# Designing a nanobody against a Rhodanobacter tail assembly chaperone

The target is a tail assembly chaperone from an unclassified Rhodanobacter, possibly just one domain of it.

Target sequence: MAGAGFHHHADIEARMLTTDTTSDTFTRTVKVRFATESGGFREGDFKASFRRITKERLDEFLDDEAGYTQSEVLDEVLTGVSGIGQKGEDGKIEELPPADQLKWVRNSIECCNAAFRDFFEAMRQDNGAEKTSKKRR

Starting nanobody, numbered sequentially along the chain: QVQLVESGGGLVQVGGSLRLSCVVSGSISHYIFMGWYRQAPGKRREMVADIVGRFNIEYAGSVKGRFTISRDNAKKTSYLQMNNVKPEDTGVYYCRLDSSGSYWGQGTQVTVSS

Here is the predicted structure of the unmutated complex.
Amino acid sequence: MAGAGFHHHADIEARMLTTDTTSDTFTRTVKVRFATESGGFREGDFKASFRRITKERLDEFLDDEAGYTQSEVLDEVLTGVSGIGQKGEDGKIEELPPADQLKWVRNSIECCNAAFRDFFEAMRQDNGAEKTSKKRR
Amino acid sequence: QVQLVESGGGLVQVGGSLRLSCVVSGSISHYIFMGWYRQAPGKRREMVADIVGRFNIEYAGSVKGRFTISRDNAKKTSYLQMNNVKPEDTGVYYCRLDSSGSYWGQGTQVTVSS
């Protein structure tokens, strides 16, 4: 078995984590629902860019005595948004400038709640596969 | 190290009520998620309700308005109040805690009978 030792070493090194394994930010597709006048919901999504935080910082956010609000957490971790547009006069949808997209999301209770939850969802080791989703199946 | 123990499961009639409890033991400083899941025979385990940190509560659509999750931090206990139960609520109910890792209880059986 030529190369058995080499394959063992390469397999170990391929699975070794390095300090640059993770980026400073990560992206999530955030699903959101808006209540309608008729009593139903309208669904959509957007992409959120989140800052990766340390375990120490996470513990501070979750500390009851520190008293951080959802808004203060999002101020620190939600660094960008894409996938928000508006209709122009020709009826075509044009994506807003990035700062306007972030502003629109931050002024939406539904979007803030969804982004906040999805930030923490990204930290689970066992993802939301066991959760009931809107796309059952 | 960290253990979750469910109680309060059993037989309940359709339209009835049942309260599940989950006691957390061991050293936990903070919770990322605290919630309840269930698994019916032949089905995948699904989220029923959970709490994100000390902030938002989410329910599965099938239980919204009938079930209520709550937490007593002093007792390190989570509750699931099940009202107006239906046959489809039958299954094994698990509590789950996410902190530095994910922890599950052993499960408690809920059987809804007519």

Every structure and every effect on binding described here is predicted by computation, not measured.

1. The starting design, our first baseline, receives F33K, R54F and R96H together. In CDR1, Phe33 packs against target Arg117, Phe120, Glu121 and Arg124. In CDR2, Arg54 forms a salt bridge with target Asp64 and hydrogen bonds to the backbone of Phe61 and Tyr68. In CDR3, Arg96 pairs with target Asp126 and lies against the like-charged Arg124. Computed binding goes down sharply, and no reliable pose emerges. Aromatic packing and charge pairing are removed at once, so no single mutation can be blamed.

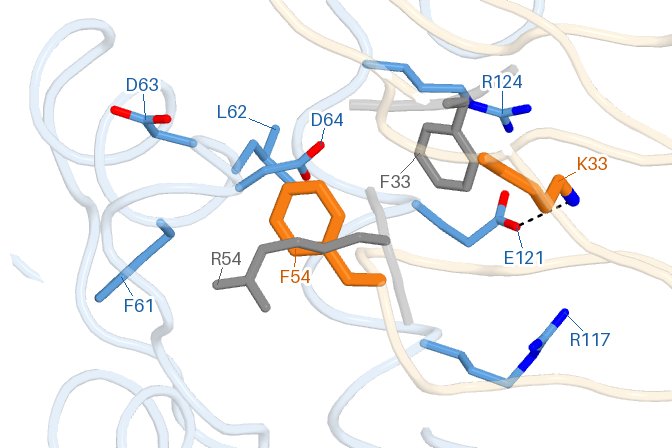
R54F and F33K near target Phe61, Asp64, Arg117 and Arg124, with old side chains gray, new ones orange and target residues blue. Only one of the repeated predictions is pictured each time, with dashes for its possible hydrogen bonds; the text goes by what most predictions agree on, which may be fewer bonds.

2. G53A adds a methyl group in CDR2, where the glycine only grazes target Leu62. The modelled interaction gets stronger, and this variant becomes the baseline. Ala53 packs against target Phe116 and Phe120, probably filling a small hydrophobic gap. Elsewhere, binder Asn56 gains a hydrogen bond to target Asn113, while binder Ile32 loses contact with target Leu58.

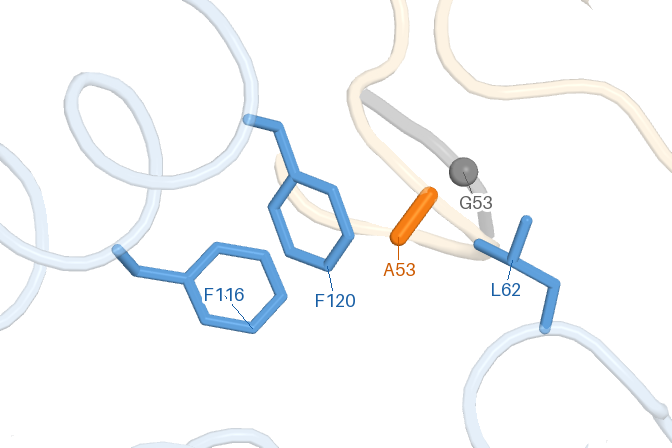
G53A with target Leu62, Phe116 and Phe120.

3. D98K reverses the charge of a CDR3 aspartate that rests against target Arg124 and forms a salt bridge with it. Computed binding goes down steeply, leaving no dependable pose. A lysine here would face another positive group, so repulsion in place of attraction is a plausible contributor.

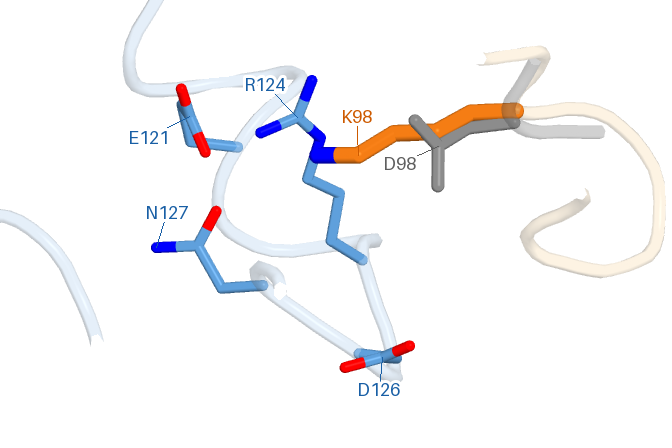
D98K laid onto the baseline's pose, with target Glu121, Arg124 and Asp126.

4. R54N shortens a CDR2 side chain that packs on target Leu62 and Asp64, pairs with the charge of Asp64 and hydrogen bonds to the Tyr68 backbone. The modelled interaction gets much weaker, and the nanobody cannot be placed with confidence. Asparagine can donate hydrogen bonds, but it likely lacks the reach and charge to tie these groups together.

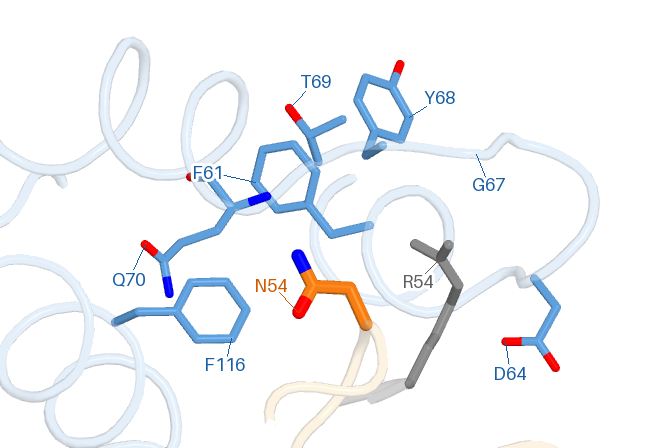
R54N with target Phe61, Asp64 and Tyr68.

5. D98E lengthens the binder's salt-bridge partner for target Arg124 by one methylene, keeping its charge. Computed binding goes down by a large margin, again without a trustworthy pose. Negative charge alone is therefore not enough. The site may depend on the exact position of the carboxylate, though there is no pose to confirm this.

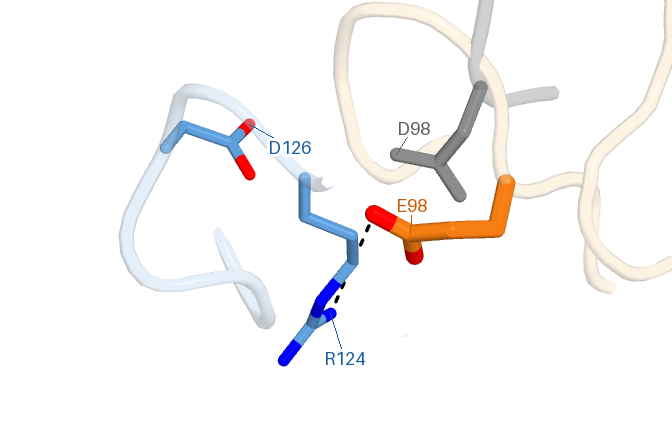
D98E with target Arg124 and Asp126.

6. D98F exchanges the same aspartate, paired with target Arg124, for an aromatic ring. The modelled interaction gets weaker, though less so than with lysine or glutamate. Phe98 packs on target Met123 and Arg124, and binder Asn56 loses its hydrogen bond to target Asn113. The new packing may partly repay the lost salt bridge, but aspartate stays.

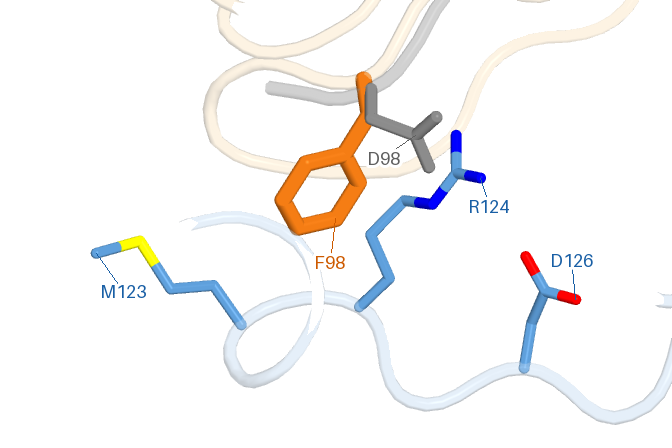
D98F with target Met123, Arg124 and Asp126.

7. A53R puts a long, charged side chain where the binder's alanine meets target Phe116 and Phe120. Computed binding goes down heavily, with no convincing pose. A spot that suits a methyl group probably has neither room for arginine nor a way to satisfy its charge.

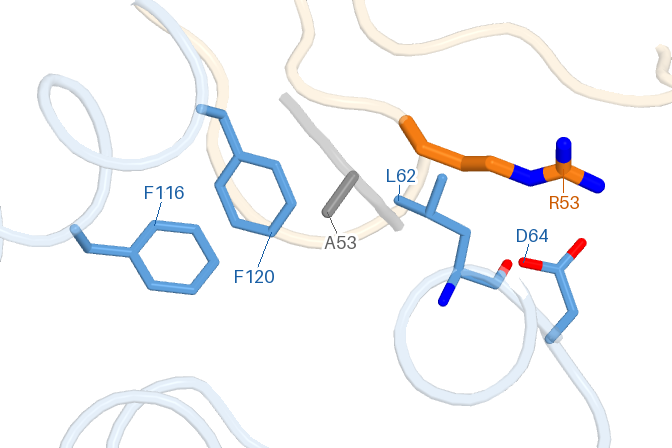
A53R with target Leu62, Asp64, Phe116 and Phe120.

8. F55I replaces a CDR2 ring, which in this baseline lies against target Thr69 and Gln70, with a branched aliphatic side chain. The modelled interaction gets much stronger, and the mutation joins G53A in the baseline. Ile55 keeps both contacts and also reaches target Phe116. Binder Ile32 now packs on target Met123, and binder Asn56 hydrogen bonds to target Arg117 through side chain and backbone, although binder Asp50 loses its salt bridge to target Arg124. The more compact residue seems to let the loop seat better.

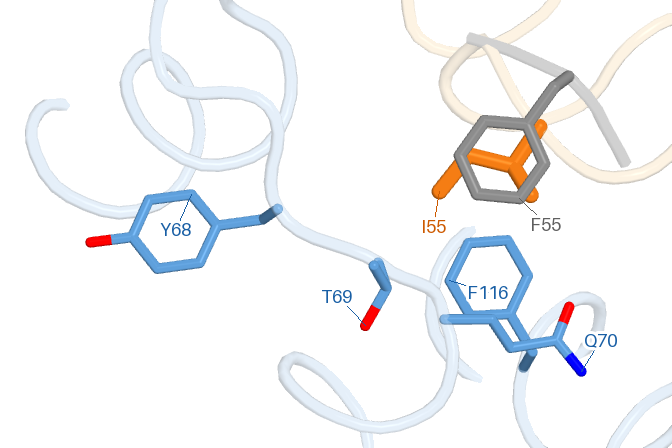
F55I with target Thr69, Gln70 and Phe116.

9. A53S adds a hydroxyl to the binder methyl group lying against target Phe116 and Phe120. Small as the change is, computed binding goes down sharply. Ser53 still touches both rings, but neighbouring Arg54 loses its hydrogen bond to the target's Phe61 backbone and its packing on Leu62 and Asp63. A polar group is likely costly in this hydrophobic spot, and it appears to unsettle the next residue.

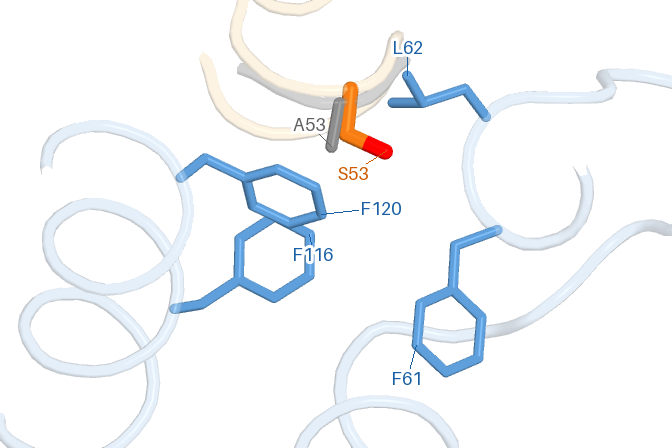
A53S with target Phe61, Leu62, Phe116 and Phe120.

10. I55N, N56F and G101N come together. Binder Ile55 packs on target Thr69, Gln70 and Phe116, and binder Asn56 hydrogen bonds to target Gln70, Asn113 and Arg117. Gly101, in CDR3, only brushes target Gln125. The modelled interaction gets far weaker, and the pose shifts. Asn55 holds no lasting contact, Phe56 packs on target Asn113 and Phe116 without the hydrogen bonds, and Asn101 remains peripheral. Binder Arg54 and framework Arg71 both lose salt bridges to target Asp64. Swapping the polar and nonpolar roles in CDR2 is the likely cause, but no mutation is isolated.

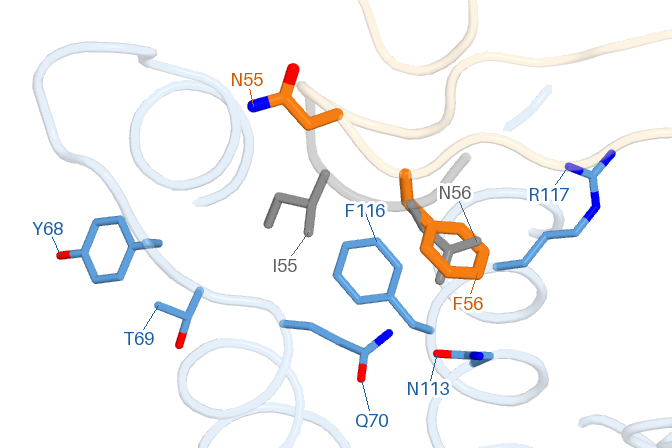
N56F and I55N with target Thr69, Gln70, Asn113, Phe116 and Arg117.

11. S102T adds a methyl group to a CDR3 serine that hydrogen bonds to the backbone of target Gln125. Computed binding is essentially unchanged, and the baseline stands. Thr102 lacks that bond and only skims target Asp126, which suggests the bond contributes little.

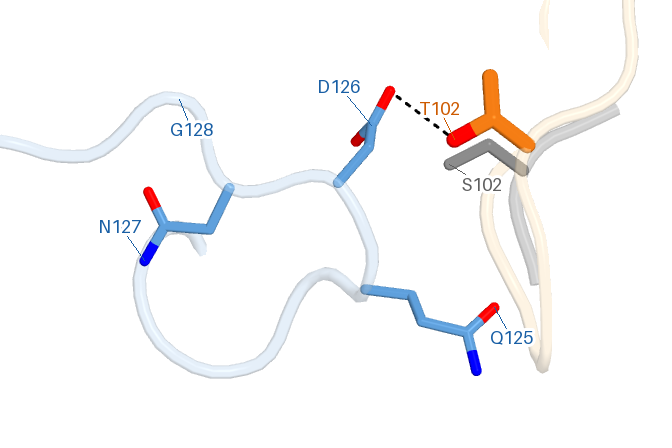
S102T with target Gln125 and Asp126.

12. A53Y offers an aromatic ring to target Phe116 and Phe120 in place of the binder's alanine. The modelled interaction gets much weaker, and no credible pose remains. Rings often pack well together, but only when there is room. With the glycine, arginine and serine results, this points to a tight nonpolar space about the size of a methyl group.

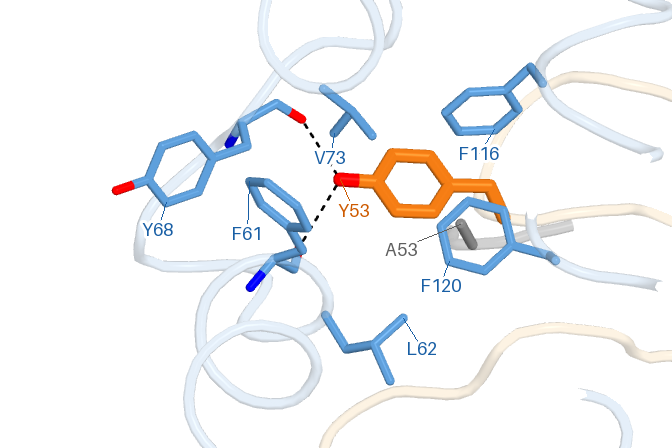
A53Y with target Phe61, Leu62, Phe116 and Phe120.

13. G101L places a hydrophobic side chain on the CDR3 glycine that just brushes target Gln125. Computed binding stays about level, so the mutation is not kept. Leu101 finds no stable partner, and binder Val52 loses contact with target Phe116. The leucine presumably has no surface within reach to bury itself against.

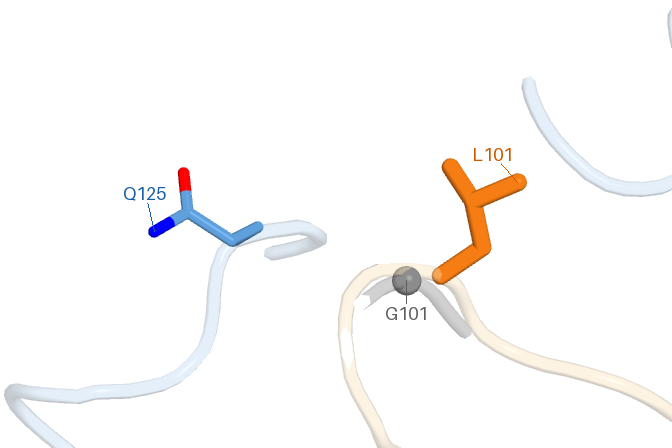
G101L with target Gln125.

14. E58Y removes a CDR2 glutamate that packs on target Arg117 and forms a salt bridge with it. Computed binding goes down. Tyr58 lies against target Asn113 and Arg117 and hydrogen bonds to the Asn113 backbone, while binder Asp50 regains its salt bridge to target Arg124. However, binder Arg54 lets go of target Phe61 and Leu62, and binder Val52 of target Arg117. The ring may cost more by disturbing the loop than it earns locally.

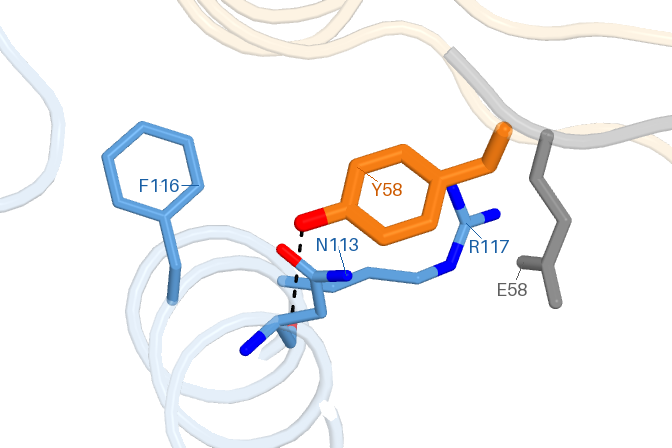
E58Y with target Asn113, Phe116 and Arg117.

15. D50Y replaces another acidic CDR2 residue that forms a salt bridge with target Arg117. The modelled interaction gets far weaker. Tyr50 hardly meets the arginine, and binder Asn56 loses its hydrogen bonds and packing with it too. Asp50 probably holds Arg117 where Asn56 can engage it, so one mutation undoes a network.

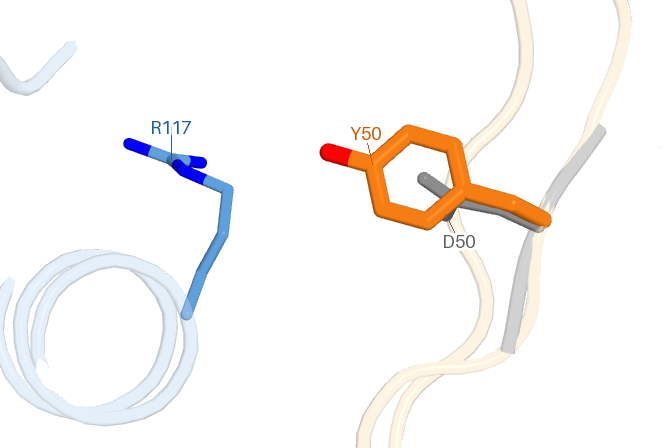
D50Y with target Arg117.

16. S102Y tries a large ring at the binder serine that hydrogen bonds to the target's Gln125 backbone. There is no appreciable change in computed binding, and serine is retained. Tyr102 makes only glancing contact with target Arg124 and Gln125. As with threonine, this tolerance suggests a position at the rim of the interface.

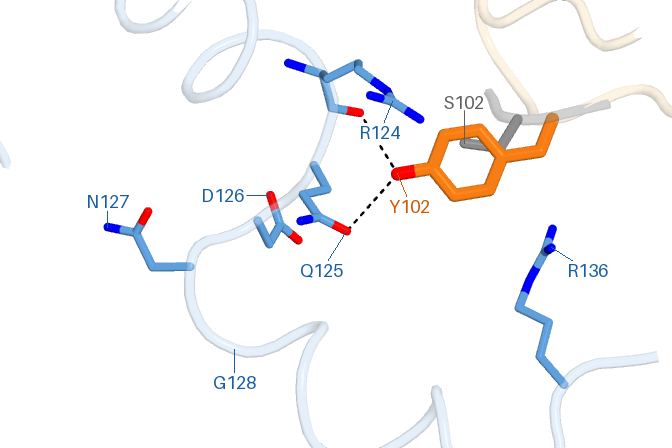
S102Y with target Arg124, Gln125 and Asp126.

17. V52A, E58R and S100E are made together. In CDR2, Val52 packs on target Phe116, Arg117 and Phe120, and Glu58 pairs with Arg117. In CDR3, Ser100 scarcely reaches target Gln125. The modelled interaction gets stronger, and all three mutations enter the baseline. Ala52 touches only target Arg117, Arg58 packs on that same arginine despite their like charges, and Glu100 forms a salt bridge with target Lys55. The new bridge could explain the gain, but the contributions cannot be separated. The salt bridge from position 58 is evidently dispensable in this combination.

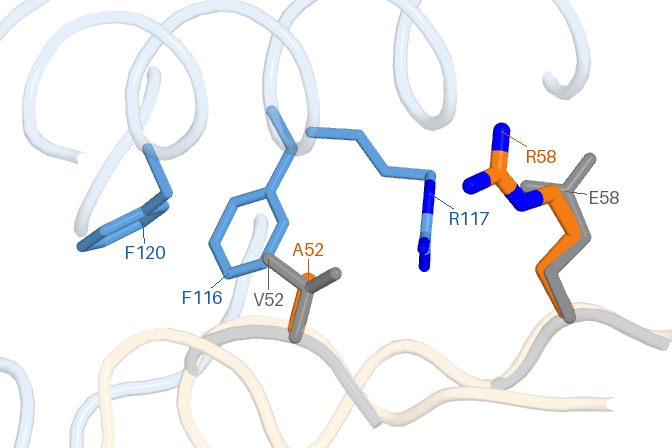
V52A and E58R with target Phe116, Arg117 and Phe120.

18. H30R, A52V and S102T are combined. In CDR1, His30 hydrogen bonds to target Asp59 and packs on it and Leu62. Binder Ala52 touches target Arg117, and binder Ser102 now only grazes target Gln125 and Asp126. Computed binding goes down, and the pose moves. Arg30 forms a salt bridge with target Asp59 and packs on Leu58 and Leu62, but approaches the positive Lys55. Val52 recovers target Phe116 and Phe120, Thr102 stays marginal, and binder Phe33 loses target Arg124. S102T was neutral earlier, so suspicion falls on the other mutations, without settling on either.

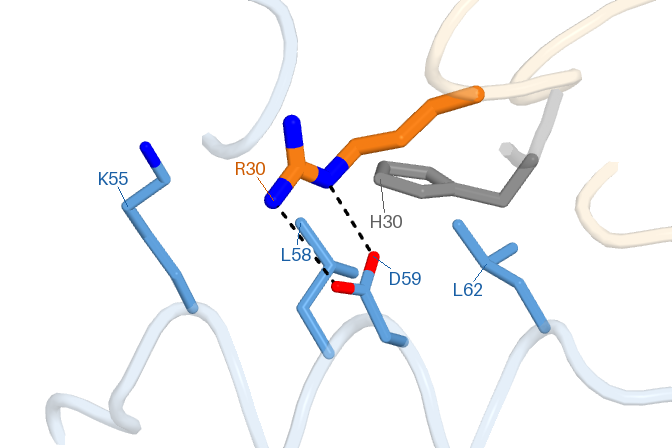
H30R with target Lys55, Leu58, Asp59 and Leu62.

The best design overall is variant 17, which carries V52A, G53A, F55I, E58R and S100E. Its predicted binding is far stronger than that of the starting design, and its interface is modelled with confidence.

Final sequence: QVQLVESGGGLVQVGGSLRLSCVVSGSISHYIFMGWYRQAPGKRREMVADIAARINIRYAGSVKGRFTISRDNAKKTSYLQMNNVKPEDTGVYYCRLDSEGSYWGQGTQVTVSS

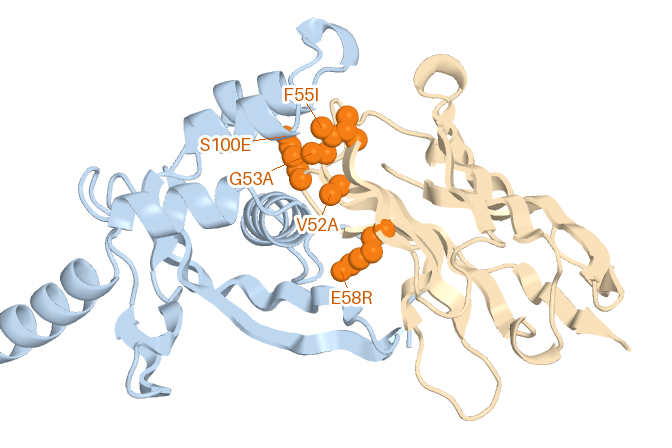
The whole final complex, with the target pale blue, the binder pale orange and side chains that differ from the start as orange spheres.

Against this target, the predictions favor a closely fitted CDR2 at the hydrophobic patch formed by target Phe116 and Phe120. Binder position 53 does best with alanine, and position 55 does better with isoleucine than with phenylalanine. In CDR1, Ile32 and Phe33 extend the packing around target Phe120, and His30 meets target Asp59 and Leu62, although none of these is tested alone.

Around that patch, the predictions favor precisely placed polar groups. Binder Arg54 supplies a long, positive side chain for target Asp64 and the nearby backbone. Binder Asp50 and Asn56 engage target Arg117, and the short acid Asp98 pairs with target Arg124. Binder Glu100 reaches target Lys55, but its benefit is seen only together with Ala52 and Arg58.

The changes to avoid, by these predictions, are bulk or polarity at binder position 53, asparagine at 54, tyrosine at 50 or 58, and replacement of Asp98, even by glutamate. Binder positions 101 and 102 accept the single mutations tried but gain nothing from them. A new contact should be weighed against what it disturbs, since several variants with weaker modelled binding make local contacts while loosening their neighbours' hold.